The target was a DUF1292 domain-containing protein from Flammeovirga, or possibly a single domain of that protein.

Target sequence: MKTFKGVSIIDTDGKKKEFIIGAPFLGDESREIEEVYVEDWHQYPLVIVKTSLGEQHFADVAFEMLYEE

The starting design was an 81-residue helical minibinder: SVAEEAAERVKEAARRLKELAEADPKNKRKLMRAYAAFKTEESFFEHAVEGLPNKRELLREMERFQADLGLTDPEEILREN

A model of the two together, with the target as the first chain:
């Protein structure tokens, strides 16, 4: 059974970024990633990364859902 | 303060979103990115004011700033385009 673990994106700066539940947000140990999900927002995908100190919203990004085996 | 710095970031993001909507209303990709940036800063501000004795006043002042800027419903910017 595959278990969802997070999302990877290609941000508008062209860099690949990974958001794994339970991991630091972009290396910031003060912001633990609590949830990651994708919403269909006005016909465009919106990637939402909830951290212990706030939510990061990414619009107009390529993304891939990540699963554990 | 952390809360004052967070409030200034929300205001800047709100101004940029409004300015882009007025200057280039057909550019949905830029508008979507500006909107996402604004929502990000708004979320951080809401967390930054948690636990402060004047939390409600800070939230009310921010709502007023956004209303004065014409952003009572920021999603309308995207629907118009």
């Amino acid at each position: 059974m595959k278990t969802f673990k997070g999302v990877s994106i290609i941000d508008t700066d062209g860099k690949k970024k990974e958001f794994i539940i339970g991991a630091p947000f972009l290396g910031d140990e003060s912001r633990e990633i609590e949830e990651v999900y994708v919403e269909d927002w006005h016909q465009y995908p919106l990637v939402i990364v909830k951290t212990s100190l706030g939510e990061q919203h990414f619009a107009d990004v390529a993304f891939e859902m990540l699963y554990e085996e | 303060s952390v809360a004052e710095e967070a409030a200034e970031r929300v205001k800047e993001a709100a101004r940029r979103l409004k300015e882009l909507a007025e200057a280039d209303p057909k550019n949905k990709r830029k508008l979507m990115r500006a909107y996402a940036a604004f929502k990000t800063e708004e979320s951080f501000f809401e967390h930054a004011v948690e636990g402060l004795p004047n939390k409600r006043e800070l939230l009310r002042e921010m709502e007023r700033f956004q209303a004065d800027l014409g952003l009572t419903d920021p999603e309308e910017i995207l629907r118009e385009n």

The site combined strand residues of the target, including W41, Y44, E55, Q56, H57 and A59, with loop residues such as H42, L53, G54 and D60. It offered aromatic rings to pack against, exposed backbone for hydrogen bonds and acidic side chains for charge pairing. The binder laid its second helix across this surface, while a loop near its C-terminus reached the target's W41 and H42.

All structures and binding outcomes here came from computation, and none was measured. Each design was made from, and compared with, the best one so far, called the working design.

## Design 1: positions 29, 40, 44 and 75

The binder received R29->D, T40->H, F44->H and E75->Y. Of the working design and this variant, the better predicted binder was the working design.

The variant could not be placed reliably, leaving its contacts unknown. R29 had formed a salt bridge with the target's D60, so an aspartate there may have turned attraction into repulsion. However, T40 and E75 had also supplied hydrogen bonds, to the target's H57 backbone and H42 respectively, and no edit could be blamed alone.

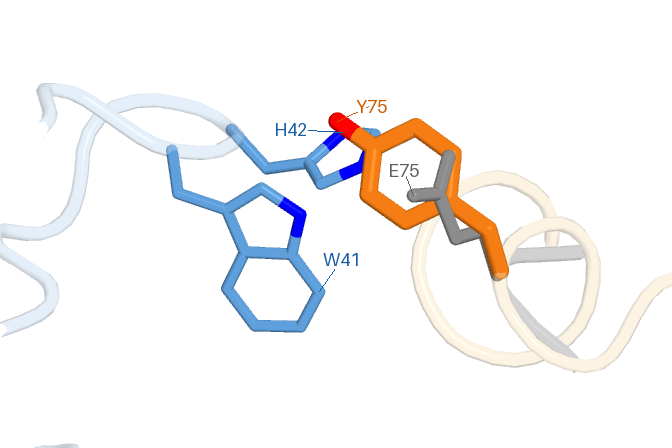
E75->Y overlaid on the earlier pose near target W41 and H42, with the old side chain gray, the new one orange and target residues blue. These views use one predicted model apiece and draw its polar contacts as dashes; the text counts only contacts that most of the models share.

## Design 2: positions 32, 40, 44 and 47

With M32->V, T40->S, F44->E and H47->R, predicted binding was about unchanged.

Serine retained the hydroxyl of T40, whereas glutamate put a charge where F44 had lain against the target's L53 and G54. The variant's pose was uncertain, so the tie was weak evidence that any of these edits was harmless. None was kept.

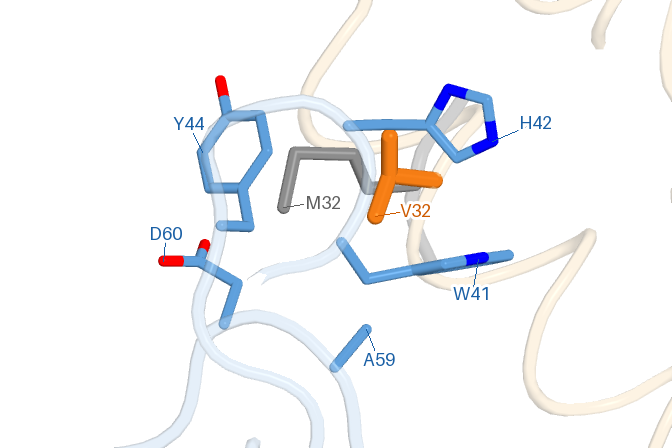
M32->V with target W41, H42, Y44, A59 and D60.

## Design 3: position 32

For M32->V alone, the computed verdict was neutral.

M32 had rested on the target's Y44 and A59. The shorter, branched valine retained Y44 and exchanged A59 for W41, while the binder's R79 lost touch with the target's H42. The trade in nonpolar contacts appeared roughly even, and the starting sequence remained the working design.

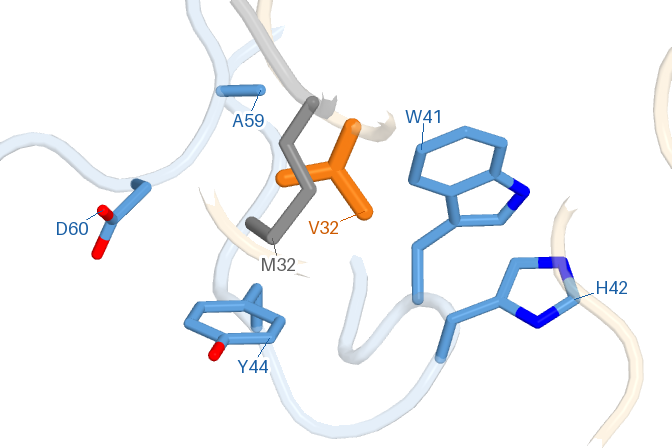
M32->V beside target W41, H42, Y44, A59 and D60.

## Design 4: position 39

The K39->M variant showed better predicted binding.

K39 had lain against the target's H57. Methionine held that contact and also reached the target's W41. It is nearly as long and flexible as lysine but uncharged, which probably suited a place between aromatic rings, where a charge would be costly to bury. Nearby, the binder's M32 moved from the target's A59 toward H42. M39 was carried forward.

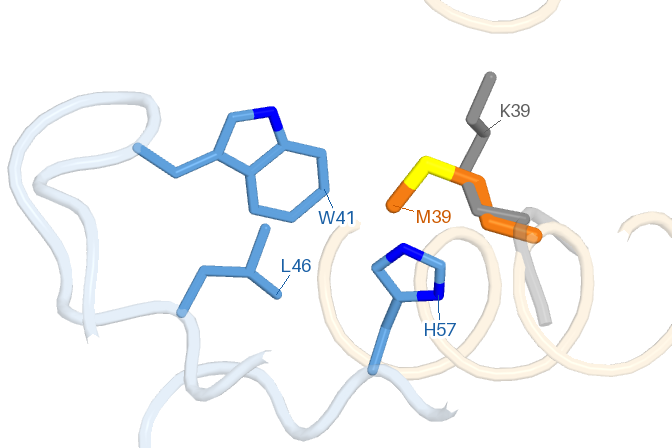
K39->M with target W41, L46 and H57.

## Design 5: positions 35, 39, 44 and 78

Next came Y35->F, M39->F, F44->Y and L78->I. Of the two designs, the working design was by far the better predicted binder.

No dependable pose emerged. The binder's Y35, M39 and L78 had all touched the target's W41, so these chemically mild edits together reshaped much of the surface around that ring. A rigid phenylalanine may have fitted less well than methionine, but its effect was not isolated.

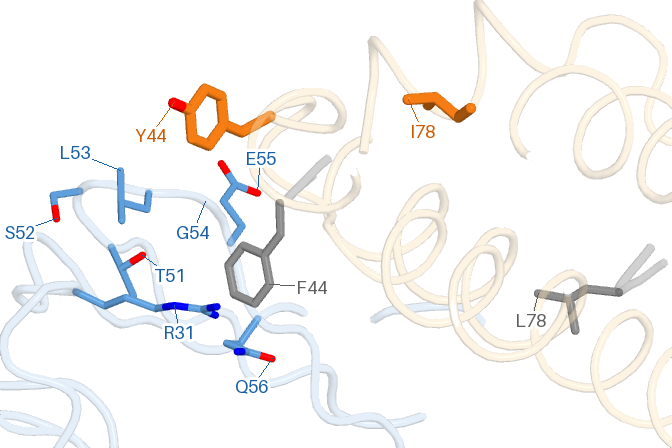
F44->Y and L78->I overlaid on the earlier pose, with target R31 and T51 through Q56.

## Design 6: positions 9, 29, 33 and 44

After R9->L, R29->Q, R33->S and F44->Y, modelled binding was severely impaired.

R9 had made no lasting contact, but R29 and R33 had each formed a salt bridge with the target's D60. Neutral glutamine and serine could not reproduce that pairing. This was a plausible cause, although the variant's placement was too uncertain to confirm it.

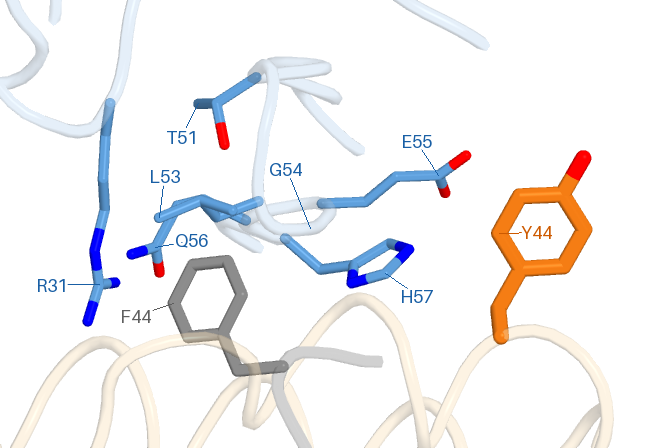
F44->Y overlaid on the earlier pose, with target residues including R31, L53, G54 and E55.

## Design 7: position 29

For R29->K, the predicted verdict was unfavorable.

R29 had both paired with the target's D60 and leaned on its Y44. Lysine preserved the charge, yet the variant had no trustworthy pose. Charge alone therefore seemed insufficient. Arginine's longer reach and flat guanidinium group may have served the carboxylate and the ring together in a way that lysine could not.

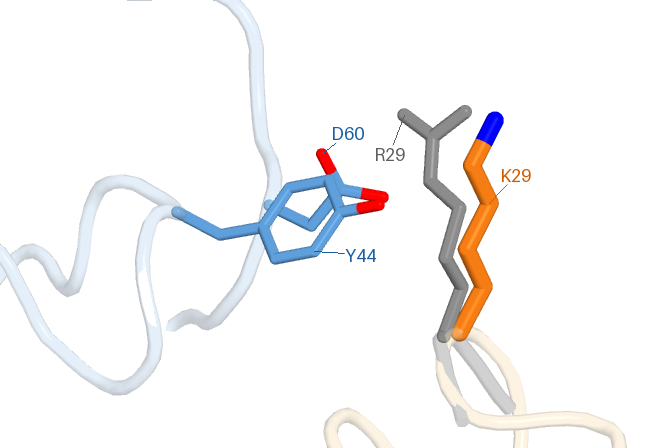
R29->K overlaid on the earlier pose, with target Y44 and D60.

## Design 8: positions 32, 36, 43 and 44

The variant with M32->F, A36->H, S43->D and F44->Y showed much poorer predicted binding.

Its position on the target was unresolved. A36 had sat against the target's H57, perhaps leaving little room for a ring. S43 had hydrogen-bonded to the backbone of the target's E55, so aspartate would have brought one acid close to another. Crowding and repulsion were both possible explanations.

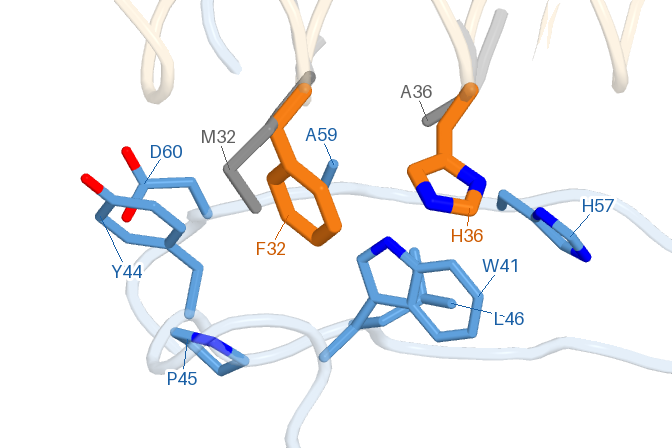
M32->F and A36->H, with target residues including W41, Y44, H57 and A59.

## Design 9: positions 29, 33, 36 and 44

The edits were R29->H, R33->K, A36->S and F44->L. Between this variant and the working design, the prediction strongly favored the working design.

The arginines facing the target's D60 gave way to a mostly neutral histidine and a lysine, while leucine removed the ring that had met the target's R31, G54 and E55. Weaker pairing with D60 would have been consistent with design 7, but no credible pose was available to show it.

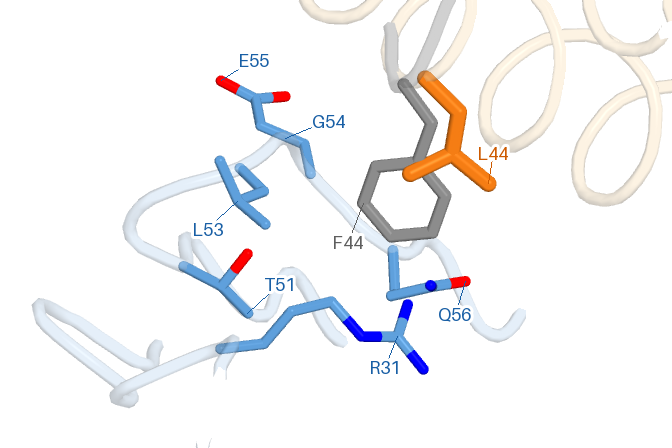
F44->L with target residues including R31, L53, G54 and E55.

## Design 10: position 32

M32->V was tried again, now alongside M39. Binding was predicted to improve.

Valine stayed against the target's W41 and Y44 but released H42. The binder's K28 then met H42 and Y44, hydrogen-bonding to the H42 backbone, while its F44 lost contact with the target's G54 and E55. The smaller side chain may have let the helix settle differently. Since the same edit had been neutral with K39, its value appeared to depend on its neighbors. V32 joined the working design.

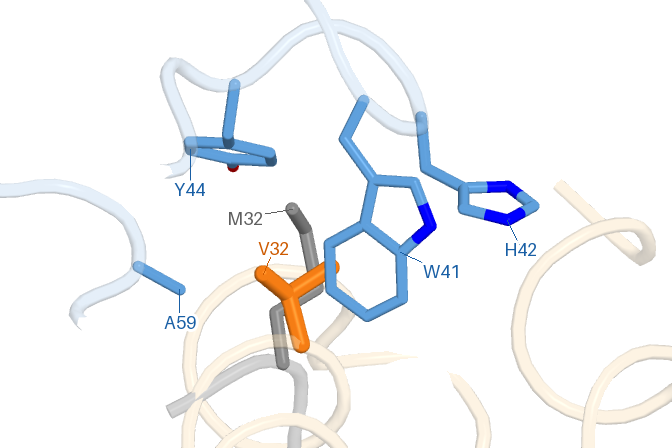
M32->V with target W41, H42, Y44 and A59.

## Design 11: positions 28, 29, 43 and 47

For K28->Y, R29->G, S43->Y and H47->Y, the computed verdict was strongly unfavorable.

Glycine removed the side chain that bridged to the target's D60, and it also tends to destabilize helices. Bulky tyrosines replaced K28 and S43, which had bonded to the target's backbone, and H47, which had touched its L53. With no reliable pose, these possible costs could not be separated.

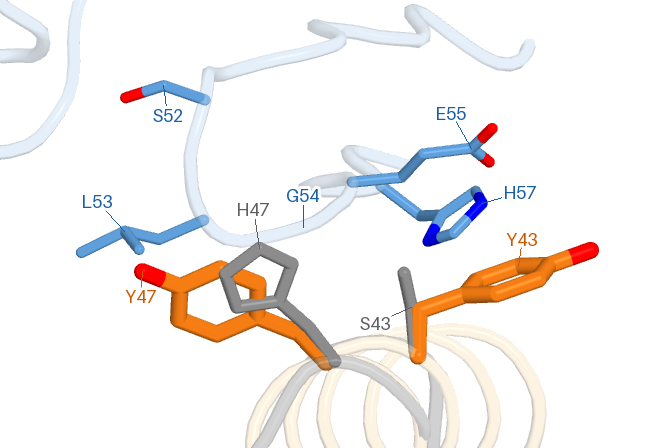
H47->Y and S43->Y overlaid on the earlier pose, with target S52 through E55 and H57.

## Design 12: positions 44, 66, 72 and 74

The variant carrying F44->Y, Q66->K, T72->D and P74->R showed much better predicted binding.

The binder's F44 had touched the target's R31 and L53, and tyrosine retained only L53. Positions 66, 72 and 74 had no persistent target contact before or after. The binder's E75, however, gained packing and a hydrogen bond with the target's W41, so the edits at 72 and 74 may have repositioned its loop.

The gain came even though K28 lost its backbone hydrogen bond and the binder's R9 approached the target's like-charged R31. No single edit could take the credit, and F44->Y had also appeared in designs 5, 6 and 8, which fared poorly. All four edits were carried forward.

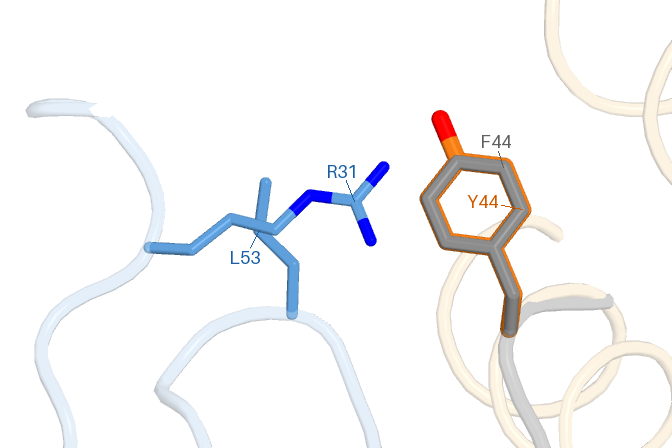
F44->Y with target R31 and L53.

## Design 13: position 75

The only edit was E75->V. Of the two designs, the working design was predicted to bind far better.

E75 had packed against and hydrogen-bonded to the target's W41 and H42. Valine, short and nonpolar, made no sustained contact, and the binder's L78 also left W41. New hydrogen bonds from the backbone of the binder's L78 and E80 to H42 did not compensate. The glutamate probably anchored the loop by accepting hydrogen bonds from the target's ring NH groups.

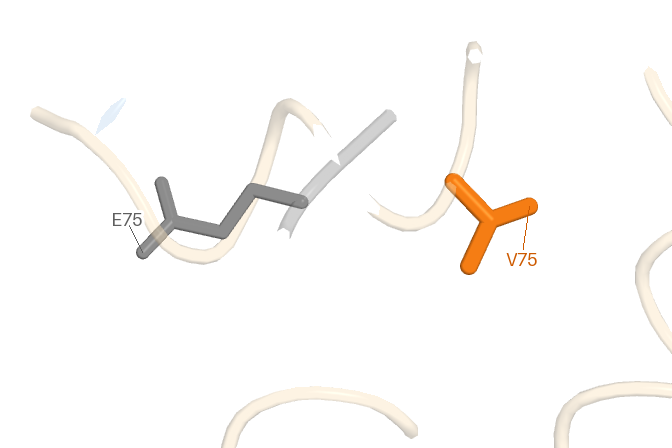
E75->V with the old binder overlaid on the new pose and no target residues drawn.

## Design 14: position 47

With H47->R, modelled binding was essentially unchanged.

Like histidine, arginine lay against the target's L53, and it added a hydrogen bond to the backbone of the target's S52. At the edge of the interface, such a bond may merely have replaced one to water. H47 was retained.

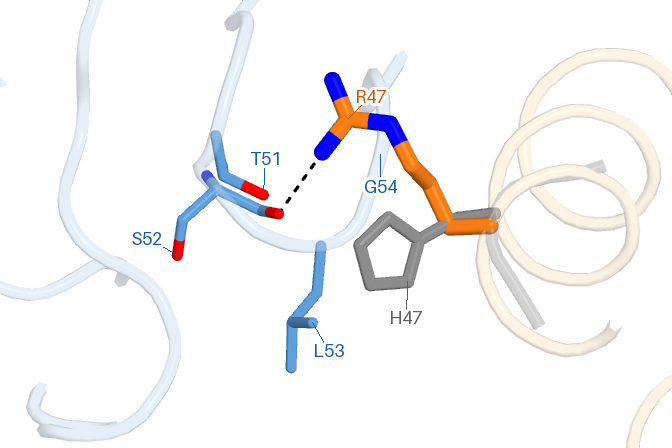
H47->R with target T51, S52, L53 and G54.

## Design 15: positions 33, 36, 39 and 75

For R33->Y, A36->V, M39->F and E75->D, the predicted verdict was heavily unfavorable.

Tyrosine removed a charge paired with the target's D60, valine and phenylalanine added bulk beside its H57, and aspartate shortened the reach toward its W41 and H42. Any of these might have mattered, and the variant's pose was too doubtful to distinguish them.

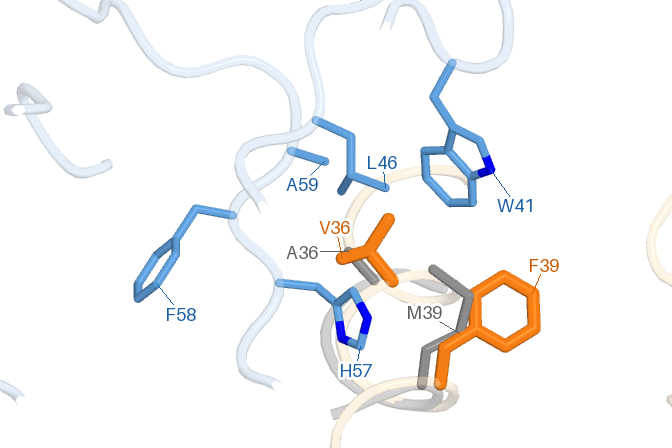
M39->F and A36->V overlaid on the earlier pose, with target residues including W41, L46 and H57.

## Design 16: positions 36, 44, 47 and 78

The variant with A36->H, Y44->L, H47->F and L78->Y showed far poorer computed binding.

The binder shifted on the target. Its H36 met the target's Y44 instead of H57, while its L44 and F47 left L53, the former for T12 and the latter for I9, D11 and F58. The binder's Y78 held H42 but not W41, and R29 lost its salt bridge to D60. Extra bulk at position 36 may have helped displace the helix, and the new contacts apparently did not repay the losses.

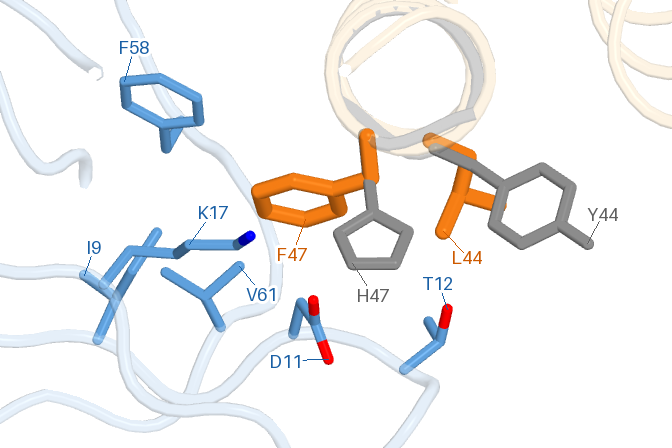
H47->F and Y44->L with the old binder overlaid on the new pose, showing target residues including I9, D11, T12 and F58.

## Design 17: position 33

The edit was R33->H. Of this variant and the working design, the latter was much the better predicted binder.

R33 had touched the target's T12 and formed a salt bridge with D60. Histidine packed against A59 and D60 and still hydrogen-bonded to D60, but the salt bridge was gone. The binder's Y44 gained hydrogen bonds to the target's R31 and Q56 without rescuing the design. A short, largely neutral ring seemed a poor substitute for arginine's long, charged side chain.

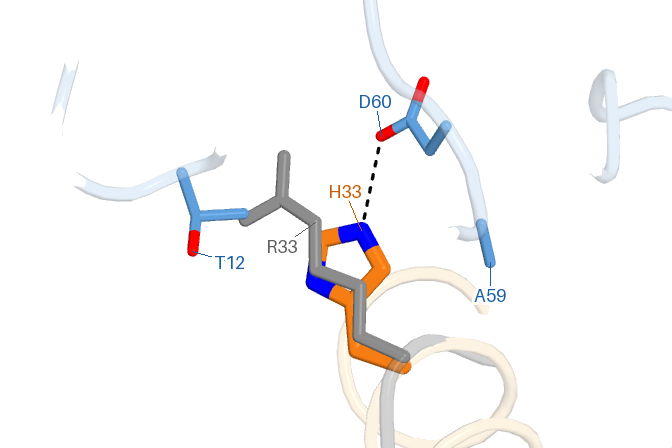
R33->H with target T12, A59 and D60.

## What the predictions favored

The best design overall was design 12, which combined M32->V, K39->M, F44->Y, Q66->K, T72->D and P74->R. Its modelled interface was well defined, and it was predicted to bind far better than the starting design.

Final sequence: SVAEEAAERVKEAARRLKELAEADPKNKRKLVRAYAAFMTEESYFEHAVEGLPNKRELLREMERFKADLGLDDREEILREN

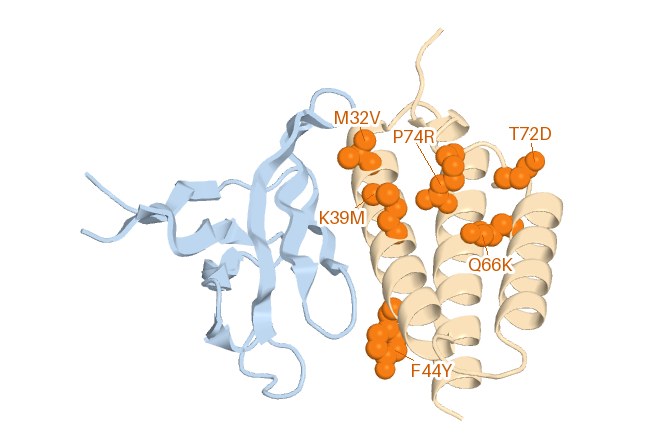
The final complex, with the target pale blue, the binder pale orange and side chains that differ from the start as orange spheres.

The predictions favored arginines at binder positions 29 and 33, facing the target's D60, and glutamate at 75, bonded to its W41 and H42. Replacing any of these alone lowered predicted binding. Around the target's W41 they favored uncharged packing from methionine at 39 and, in its company, valine at 32, with Y35 and L78 completing the patch.

Along the target's strand from E55 to H57, the best model kept the binder's small A36 and the hydrogen-bonding T40 and S43, although none was tested alone. Histidine and arginine served about equally at 47, beside the target's L53. The binder's Y44, K66, D72 and R74 were supported only as a set.

The predictions argued against shortening or neutralizing the arginines and against putting a short nonpolar residue at 75. More tentatively, since the evidence came from combined edits, they disfavored bulky rings at binder positions 36, 39 and 43.